Residue replacements in a nanobody designed against RsfS

The target is the ribosomal silencing factor RsfS from Deferribacterales.

Target sequence: MAEDTLLKDIVQFLDDKKAEHIEIYKIAEKSSLADYLVIATANSNTHANSLADFILHELKGKKIEPQGLDGYRVSKWICIDFGYILLNIMCEDERNYYNLESIWGGCTKIDASQFIEAPQKQN

Starting nanobody (numbered sequentially, without an antibody scheme): QVQLVESGGGSAQPGGSLRLSCAVSGSKFFLIALGWFRQAPGKQRELVARIENSDDSTNYADSVKGRFTISRDNGWNTVYLQSNSLKPEDSAVYYCNVYALVISEREFGDYWGQGTQVTVSS

The predicted pose of the binder on its target:
């Protein structure tokens, strides 16, 4: 599951940096844009940009570069194209306005919590 | 940019059939609905059939119900209109339509093909 590894990493990074309402849709049957659409809420422009910065930095360390980046530092909706995964980081007002979830409501939704590991206690 | 290219138009006898196709291409848009509209000379453009991405629900003009069927391929790259039991009143220019959200522009909009003529002899 190499594809699951990237998806897991992205979801974990979003959760680690306190993104809210992380949702994942399998969109391949209804779109050629990606296999998975990930949507997460940021609480501010600064938080949205910080999420994008963190994810891009961590994945660059794994030799994964985006194929496209839209809205970074200029919008409350940042779209990062990782090929088969399309990541959308949105402030709440933008998420409600564009309502991407309603477009993909007929697609399979993957429970994001299955990709999130609880912190482990250290001895 | 959304690009739409229709094909499959032409002439038919009454009672005949035509299959219209529309190739949808371009990048960085979320497709919301696909449809077919038509416009006869001196008339307003009218909805013929529409299919929604979210739930595959369809909507047909009353004048074509039971005769026309809209469908799409699995990737939503092509929409089809199977037009059966054609009548002279079906003669029109048929336009493919996409309703989409274009990511780079953050805008919802309708996009149209150039149209393909369907002529049913009287």
């Amino acid at each position: 599951m190499a594809e699951d590894t990237l998806l897991k990493d992205i979801v974990q990074f979003l959760d680690d940096k306190k993104a809210e309402h992380i949702e994942i849709y399998k969109i391949a049957e209804k779109s050629s844009l990606a296999d998975y659409l990930v949507i997460a809420t940021a609480n501010s422009n600064t938080h949205a940009n910080s999420l994008a910065d963190f994810i891009l930095h961590e994945l660059k360390g794994k030799k994964i570069e985006p194929q496209g980046l839209d809205g970074y530092r200029v919008s409350k909706w940042i779209c990062i194209d990782f090929g088969y995964i399309l990541l959308n980081i949105m402030c709440e007002d933008e998420r409600n306005y564009y309502n991407l979830e309603s477009i993909w409501g007929g697609c399979t939704k993957i429970d994001a919590s299955q990709f999130i590991e609880a912190p482990q206690k250290q001895n | 940019q959304v690009q739409l290219v229709e094909s499959g138009g032409g002439s038919a006898q009454p009672g005949g059939s035509l299959r219209l196709s529309c190739a949808v291409s371009g990048s960085k848009f979320f497709l919301i609905a696909l449809g077919w509209f038509r416009q006869a000379p001196g008339k307003q453009r009218e909805l013929v059939a529409r299919i929604e991405n979210s739930d595959d629900s369809t909507n047909y003009a009353d004048s074509v119900k039971g005769r026309f069927t809209i469908s799409r391929d699995n990737g939503w790259n092509t929409v089809y209109l199977q037009s059966n039991s054609l009548k002279p009143e079906d003669s029109a220019v048929y336009y493919c339509n996409v309703y989409a959200l274009v990511i780079s522009e953050r805008e919802f909009g309708d996009y149209w093909g150039q149209g393909t003529q369907v002529t049913v002899s009287s």

All structures here are modelled, and every effect on binding is a prediction rather than a measurement.

In round 1, D55W+R106N is predicted to be advantageous relative to the starting design. In the binder's CDR2, D55 only grazes target K30, whereas W55 lies against target G105 and G106 and forms a backbone hydrogen bond with G105. Glycines leave the backbone exposed, which plausibly suits a flat ring. In CDR3, N106 gives up the arginine's salt bridge to target D70 and its bond to the W77 backbone, but still packs against W77 and Y98 and bonds to S75 and Y98. Binder F30 and N53 also gain contact with target I103, and N53 with W104. Neither replacement can be credited alone, and both are carried forward as the running best.

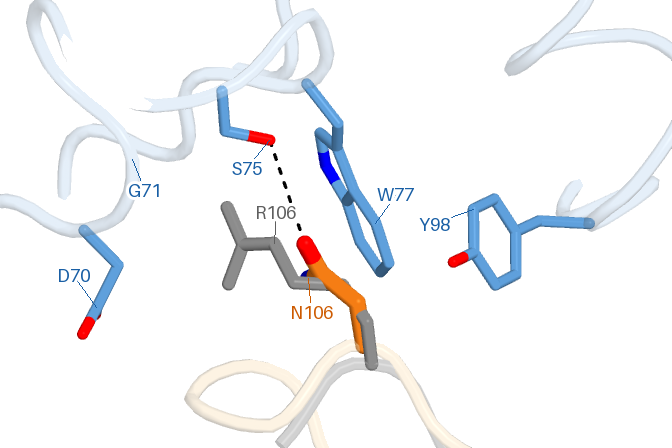
R106N is shown beside target D70, S75, W77 and Y98, with the old side chain in gray, the new one in orange and target residues in blue. Here and below, any dashes link polar atoms that lie close in one sampled model; the description keeps to bonds found in a majority of the models.

Round 2 tests N53S+W55D+N106R, which is expected to reduce affinity. It undoes round 1 and shortens CDR2 residue 53, which keeps its backbone bond to target K30 but no longer packs against K30, I103 and W104. The contacts of position 55 with the target glycines disappear, as do the bonds from binder S54 to target S102 and I103 and the salt bridge from binder D56 to target K30. R106 adds bonds to the target backbone at D70 and W77, apparently too little to offset a loosened CDR2.

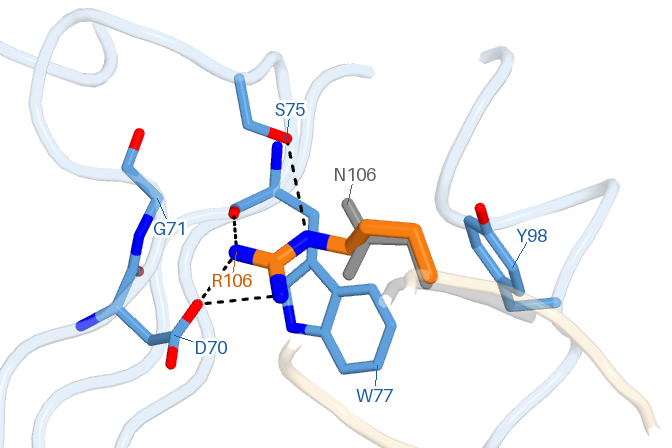
N106R is shown with target D70, S75, W77 and Y98.

With S54Y+L101M in round 3, the modelled interface deteriorates sharply. In the running best, S54 in CDR2 bonds to the target backbone at S102 and I103, while L101 in CDR3 rests against target W77 and Y98. The variant cannot be placed reliably on the target, so its contacts are unknown. Tyrosine may be too bulky for so close an approach to the backbone, although the more flexible methionine could also contribute.

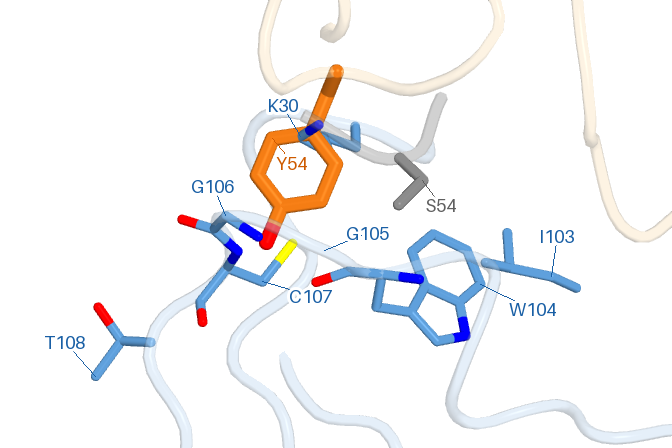
S54Y, laid onto the earlier design's pose, is shown near target K30, I103, W104, G105 and G106.

F30R+F108L, in round 4, is predicted to be severely damaging. F30 in CDR1 sits among target L33, L37, W77, L86, L100, I103 and W104, and F108 in CDR3 meets target Y97 and Y98. No dependable binding mode emerges for the variant. Burying a charge in that hydrophobic pocket is probably costly, but its effect cannot be separated from the loss of the ring at 108.

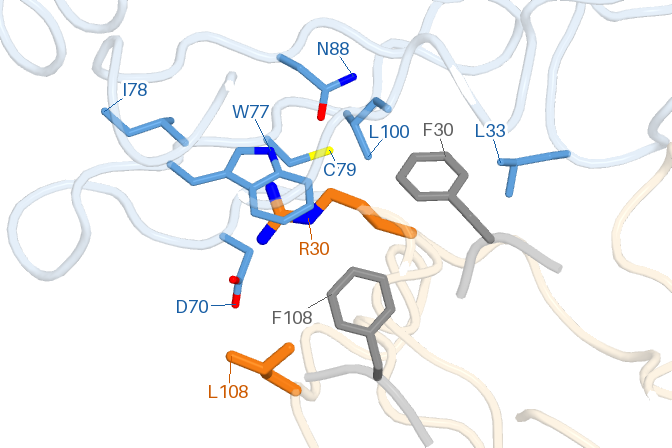
F30R+F108L is shown with target L33, D70, W77, C79 and L100.

Round 5 introduces W55R+S104N and is expected to reduce affinity greatly. It removes the binder ring that covers target G105 and G106 and alters a CDR3 serine that only brushes target D70. The variant's position is uncertain. Because S104 makes so little contact, exchanging the ring for a flexible, charged chain seems the likelier cause.

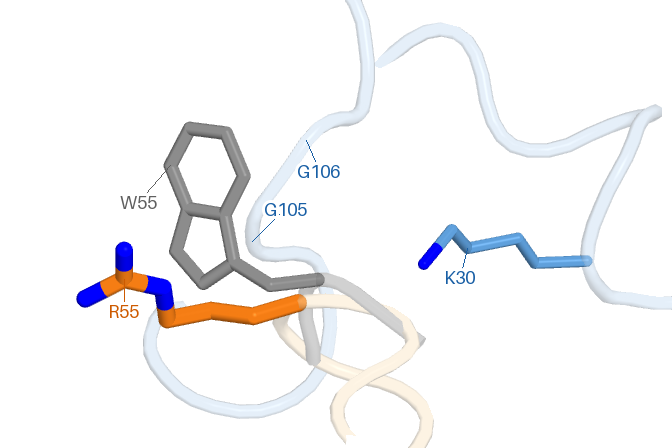
W55R is overlaid on the earlier design's pose beside target K30, G105 and G106.

For K28W+N53E in round 6, the prediction is strongly damaging. K28 in CDR1 forms a salt bridge with target D70, which tryptophan cannot reproduce, and binder N53 fits against target K30, I103 and W104. A longer, charged glutamate may suit this partly hydrophobic site poorly despite the nearby lysine, though the model gives no trustworthy arrangement in which to check this.

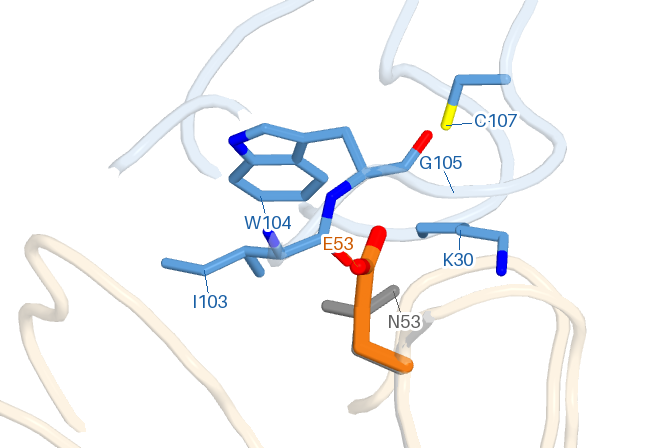
N53E is placed on the earlier design's pose with target K30, I103 and W104.

In round 7, I32V+D56L+F108W makes the modelled interface deteriorate markedly. Valine shortens the CDR1 side chain that touches target I103, leucine removes the CDR2 charge paired with target K30, and tryptophan enlarges the ring beside target Y97 and Y98. The variant has no well-defined placement, so contacts cannot apportion the loss among the three.

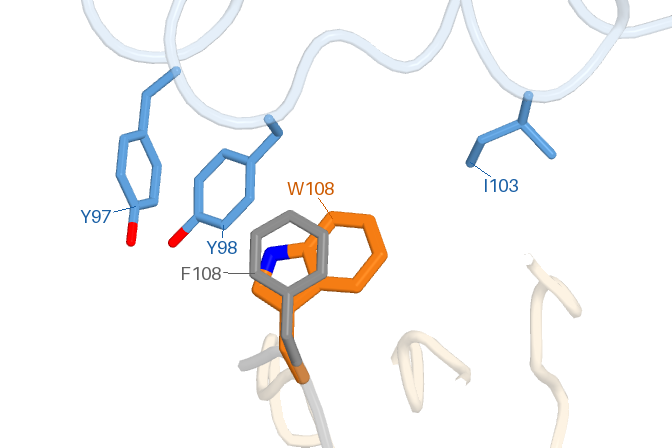
F108W, laid onto the earlier design's pose, is shown with target Y97, Y98 and I103.

Round 8 combines N53T+W55D, and a large reduction in affinity is expected. T53 retains only a glancing contact with target I103, and D55 makes no persistent contact. Binder S54 loses its bonds to target S102 and I103, and framework R72 loses its bond to the backbone of target E29. This pattern suggests that the two replacements together loosen the surrounding part of the interface.

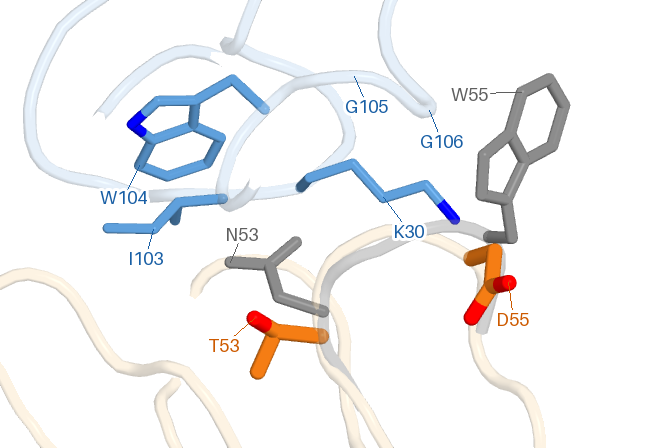
N53T+W55D is shown with target K30, I103, W104, G105 and G106.

K28L+I103Y+N106Y, in round 9, is predicted to be highly damaging. Binder K28 can no longer pair with target D70, and two compact CDR3 residues become tyrosines: I103, which lies against target D70, W77 and C79, and N106, which meets target S75, W77 and Y98. Crowding around W77 is conceivable, but the new complex is too uncertain to show it.

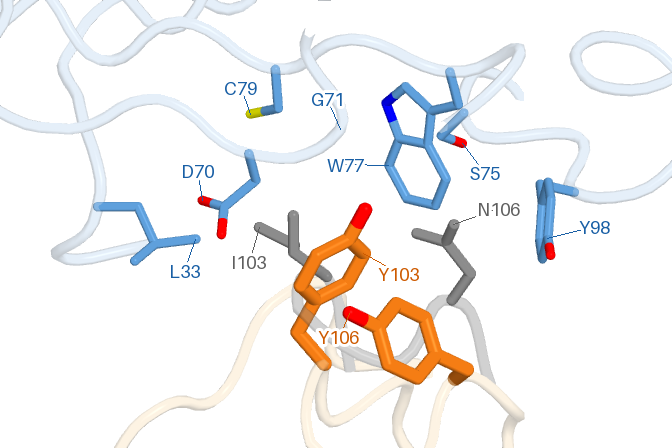
I103Y+N106Y is overlaid on the earlier design's pose near target D70, S75, W77, C79 and Y98.

After N53G+I103L in round 10, the modelled interface deteriorates substantially. Glycine removes the binder side chain that packs against target K30, I103 and W104, and may make CDR2 more mobile. Leucine preserves hydrophobicity beside target W77 and C79 but changes the branching. With no reliable placement, even this conservative change cannot be assumed harmless.

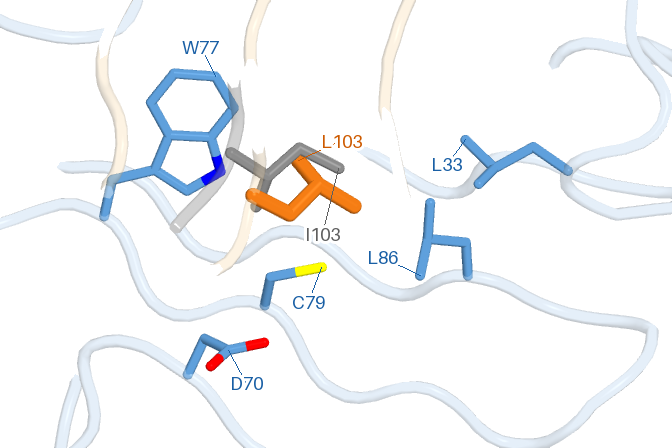
Binder I103L is shown with target L33, D70, W77, C79 and L86.

Round 11 tests F29L+W55I, which is expected to reduce affinity sharply. F29 in CDR1 only skims target L33, while binder W55 covers target G105 and G106. The model does not settle on a convincing complex. A branched aliphatic group may be a poor substitute for a flat ring at 55, although F29 could also help to shape its own loop.

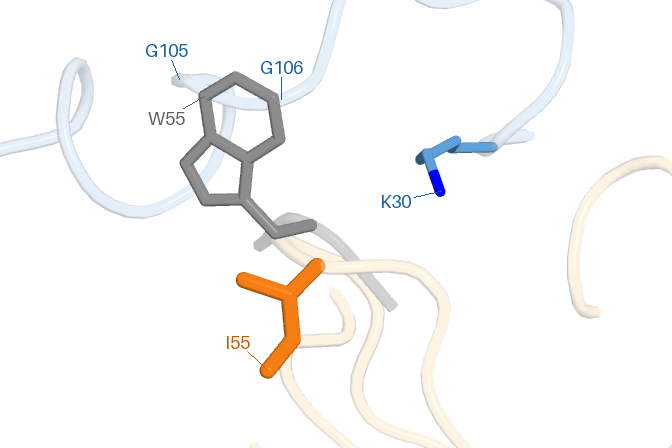
W55I is shown beside target K30, G105 and G106.

In round 12, N53I+W55D is predicted to be very damaging. Isoleucine puts a branched, nonpolar group where the asparagine meets target K30, I103 and W104, and aspartate removes the ring from the target glycines. New contacts cannot be assigned with confidence, but the result resembles round 8, which also pairs a branched residue at 53 with D55.

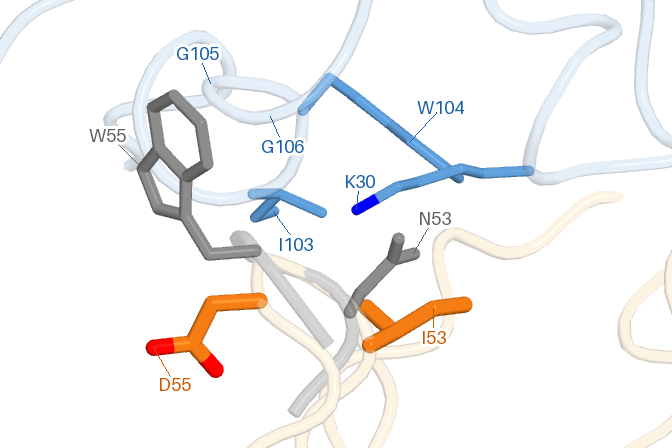
N53I+W55D is shown with target K30, I103, W104, G105 and G106.

With A33N+W55D+Y99N in round 13, the modelled interface deteriorates severely. Binder positions 33 in CDR1 and 99 in CDR3 have no lasting target contact before or after, so any effect of theirs is presumably indirect. D55 trades the glycine contacts for a faint one with target K30. Binder S54 gains a backbone bond to K30, but the unchanged N53 stops packing against target K30, I103 and W104, again suggesting a displaced CDR2.

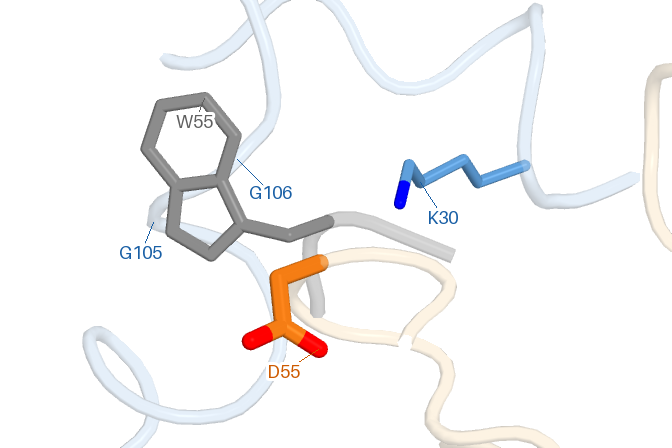
W55D is shown near target K30, G105 and G106.

F29I+I103M+N106F, in round 14, is expected to reduce affinity by a wide margin. Binder I29 stays peripheral, near target S31 and L33. M103 leaves target D70, W77 and C79 for L33, L86 and W104, while F106 takes over the vacated patch and lacks the asparagine's bonds to target S75 and Y98. Despite minor gains elsewhere, binder F30 loses target L37, W77 and L86, so the methionine may be competing for its pocket. The round 1 design remains the running best.

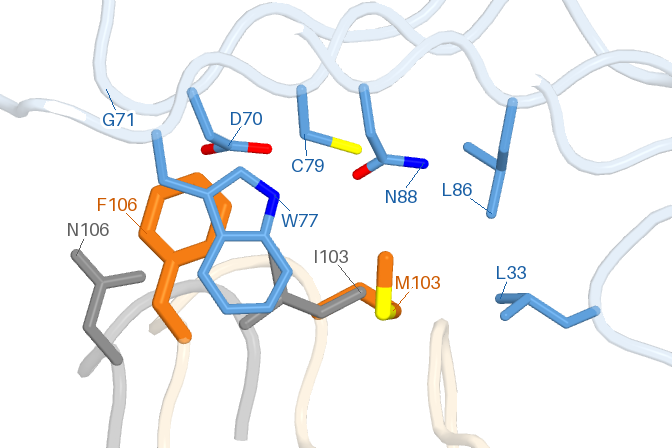
I103M+N106F is shown with target L33, D70, G71, W77, C79 and L86.

Round 15 introduces W55H+N106K+F108W, which is expected to enhance affinity and becomes the running best. H55 keeps the packing and backbone bond with target G105, though not the contact with G106. K106 still lies against target W77 and bonds through its backbone to Y98, but loses the S75 bond and the packing against Y98. W108 meets target Y97 and Y98, as the phenylalanine does. A larger ring may cover these tyrosines better, but the contacts do not clearly explain the gain, and no replacement is isolated.

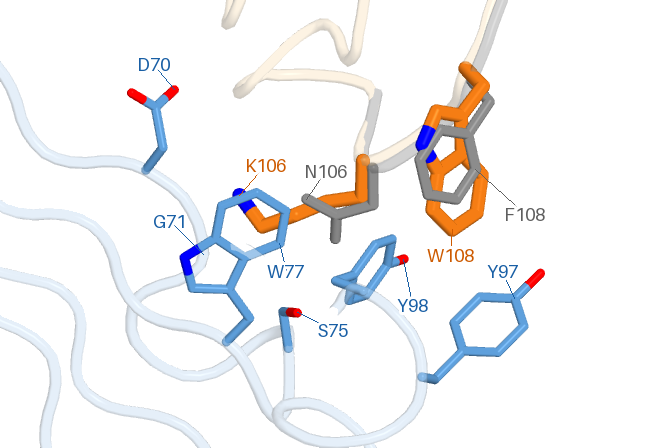
N106K+F108W is shown with target D70, S75, W77, Y97 and Y98.

The round 15 design is the best overall. It differs from the start by D55H+R106K+F108W, its interface is modelled with confidence, and it is predicted to be a large improvement on the starting nanobody.

Final sequence: QVQLVESGGGSAQPGGSLRLSCAVSGSKFFLIALGWFRQAPGKQRELVARIENSHDSTNYADSVKGRFTISRDNGWNTVYLQSNSLKPEDSAVYYCNVYALVISEKEWGDYWGQGTQVTVSS

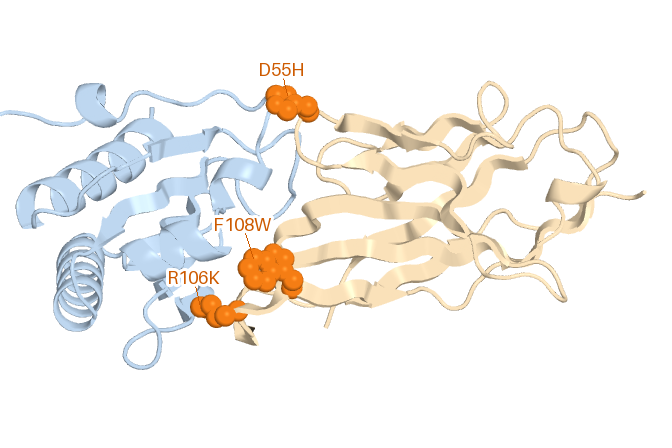
The whole final complex is shown with the target in pale blue, the binder in pale orange and the side chains that differ from the start as orange spheres.

The predictions favor a binder that fills the target's hydrophobic pocket around L33, L37, W77, L86, L100, I103 and W104 with a nonpolar ring, here F30, flanked by binder I32. In CDR2 they favor asparagine at 53, a small serine at 54 bonded to the target backbone, and a flat ring, histidine or tryptophan, at 55 against target G105. Complementary charges lie at the edges, where binder D56 pairs with target K30 and binder K28 with a target aspartate, D81 in the final model. Framework R72, G75 and W76 add bonds to the target backbone at E29 and K30.

In CDR3, the favored designs keep aliphatic L101 against target W77 and Y98, aliphatic I103 against target D70 and C79, and an aromatic residue at 108 against target Y97 and Y98. Position 106 accepts asparagine or lysine, both of which touch target W77 and bond through the backbone to Y98. The predictions disfavor variants that put a charge at binder position 30, replace N53 or I103, remove the ring at 55 or the charges at 28 and 56, or add aromatic bulk at 54 or 106. Because every round combines replacements, these preferences at individual positions remain inferences.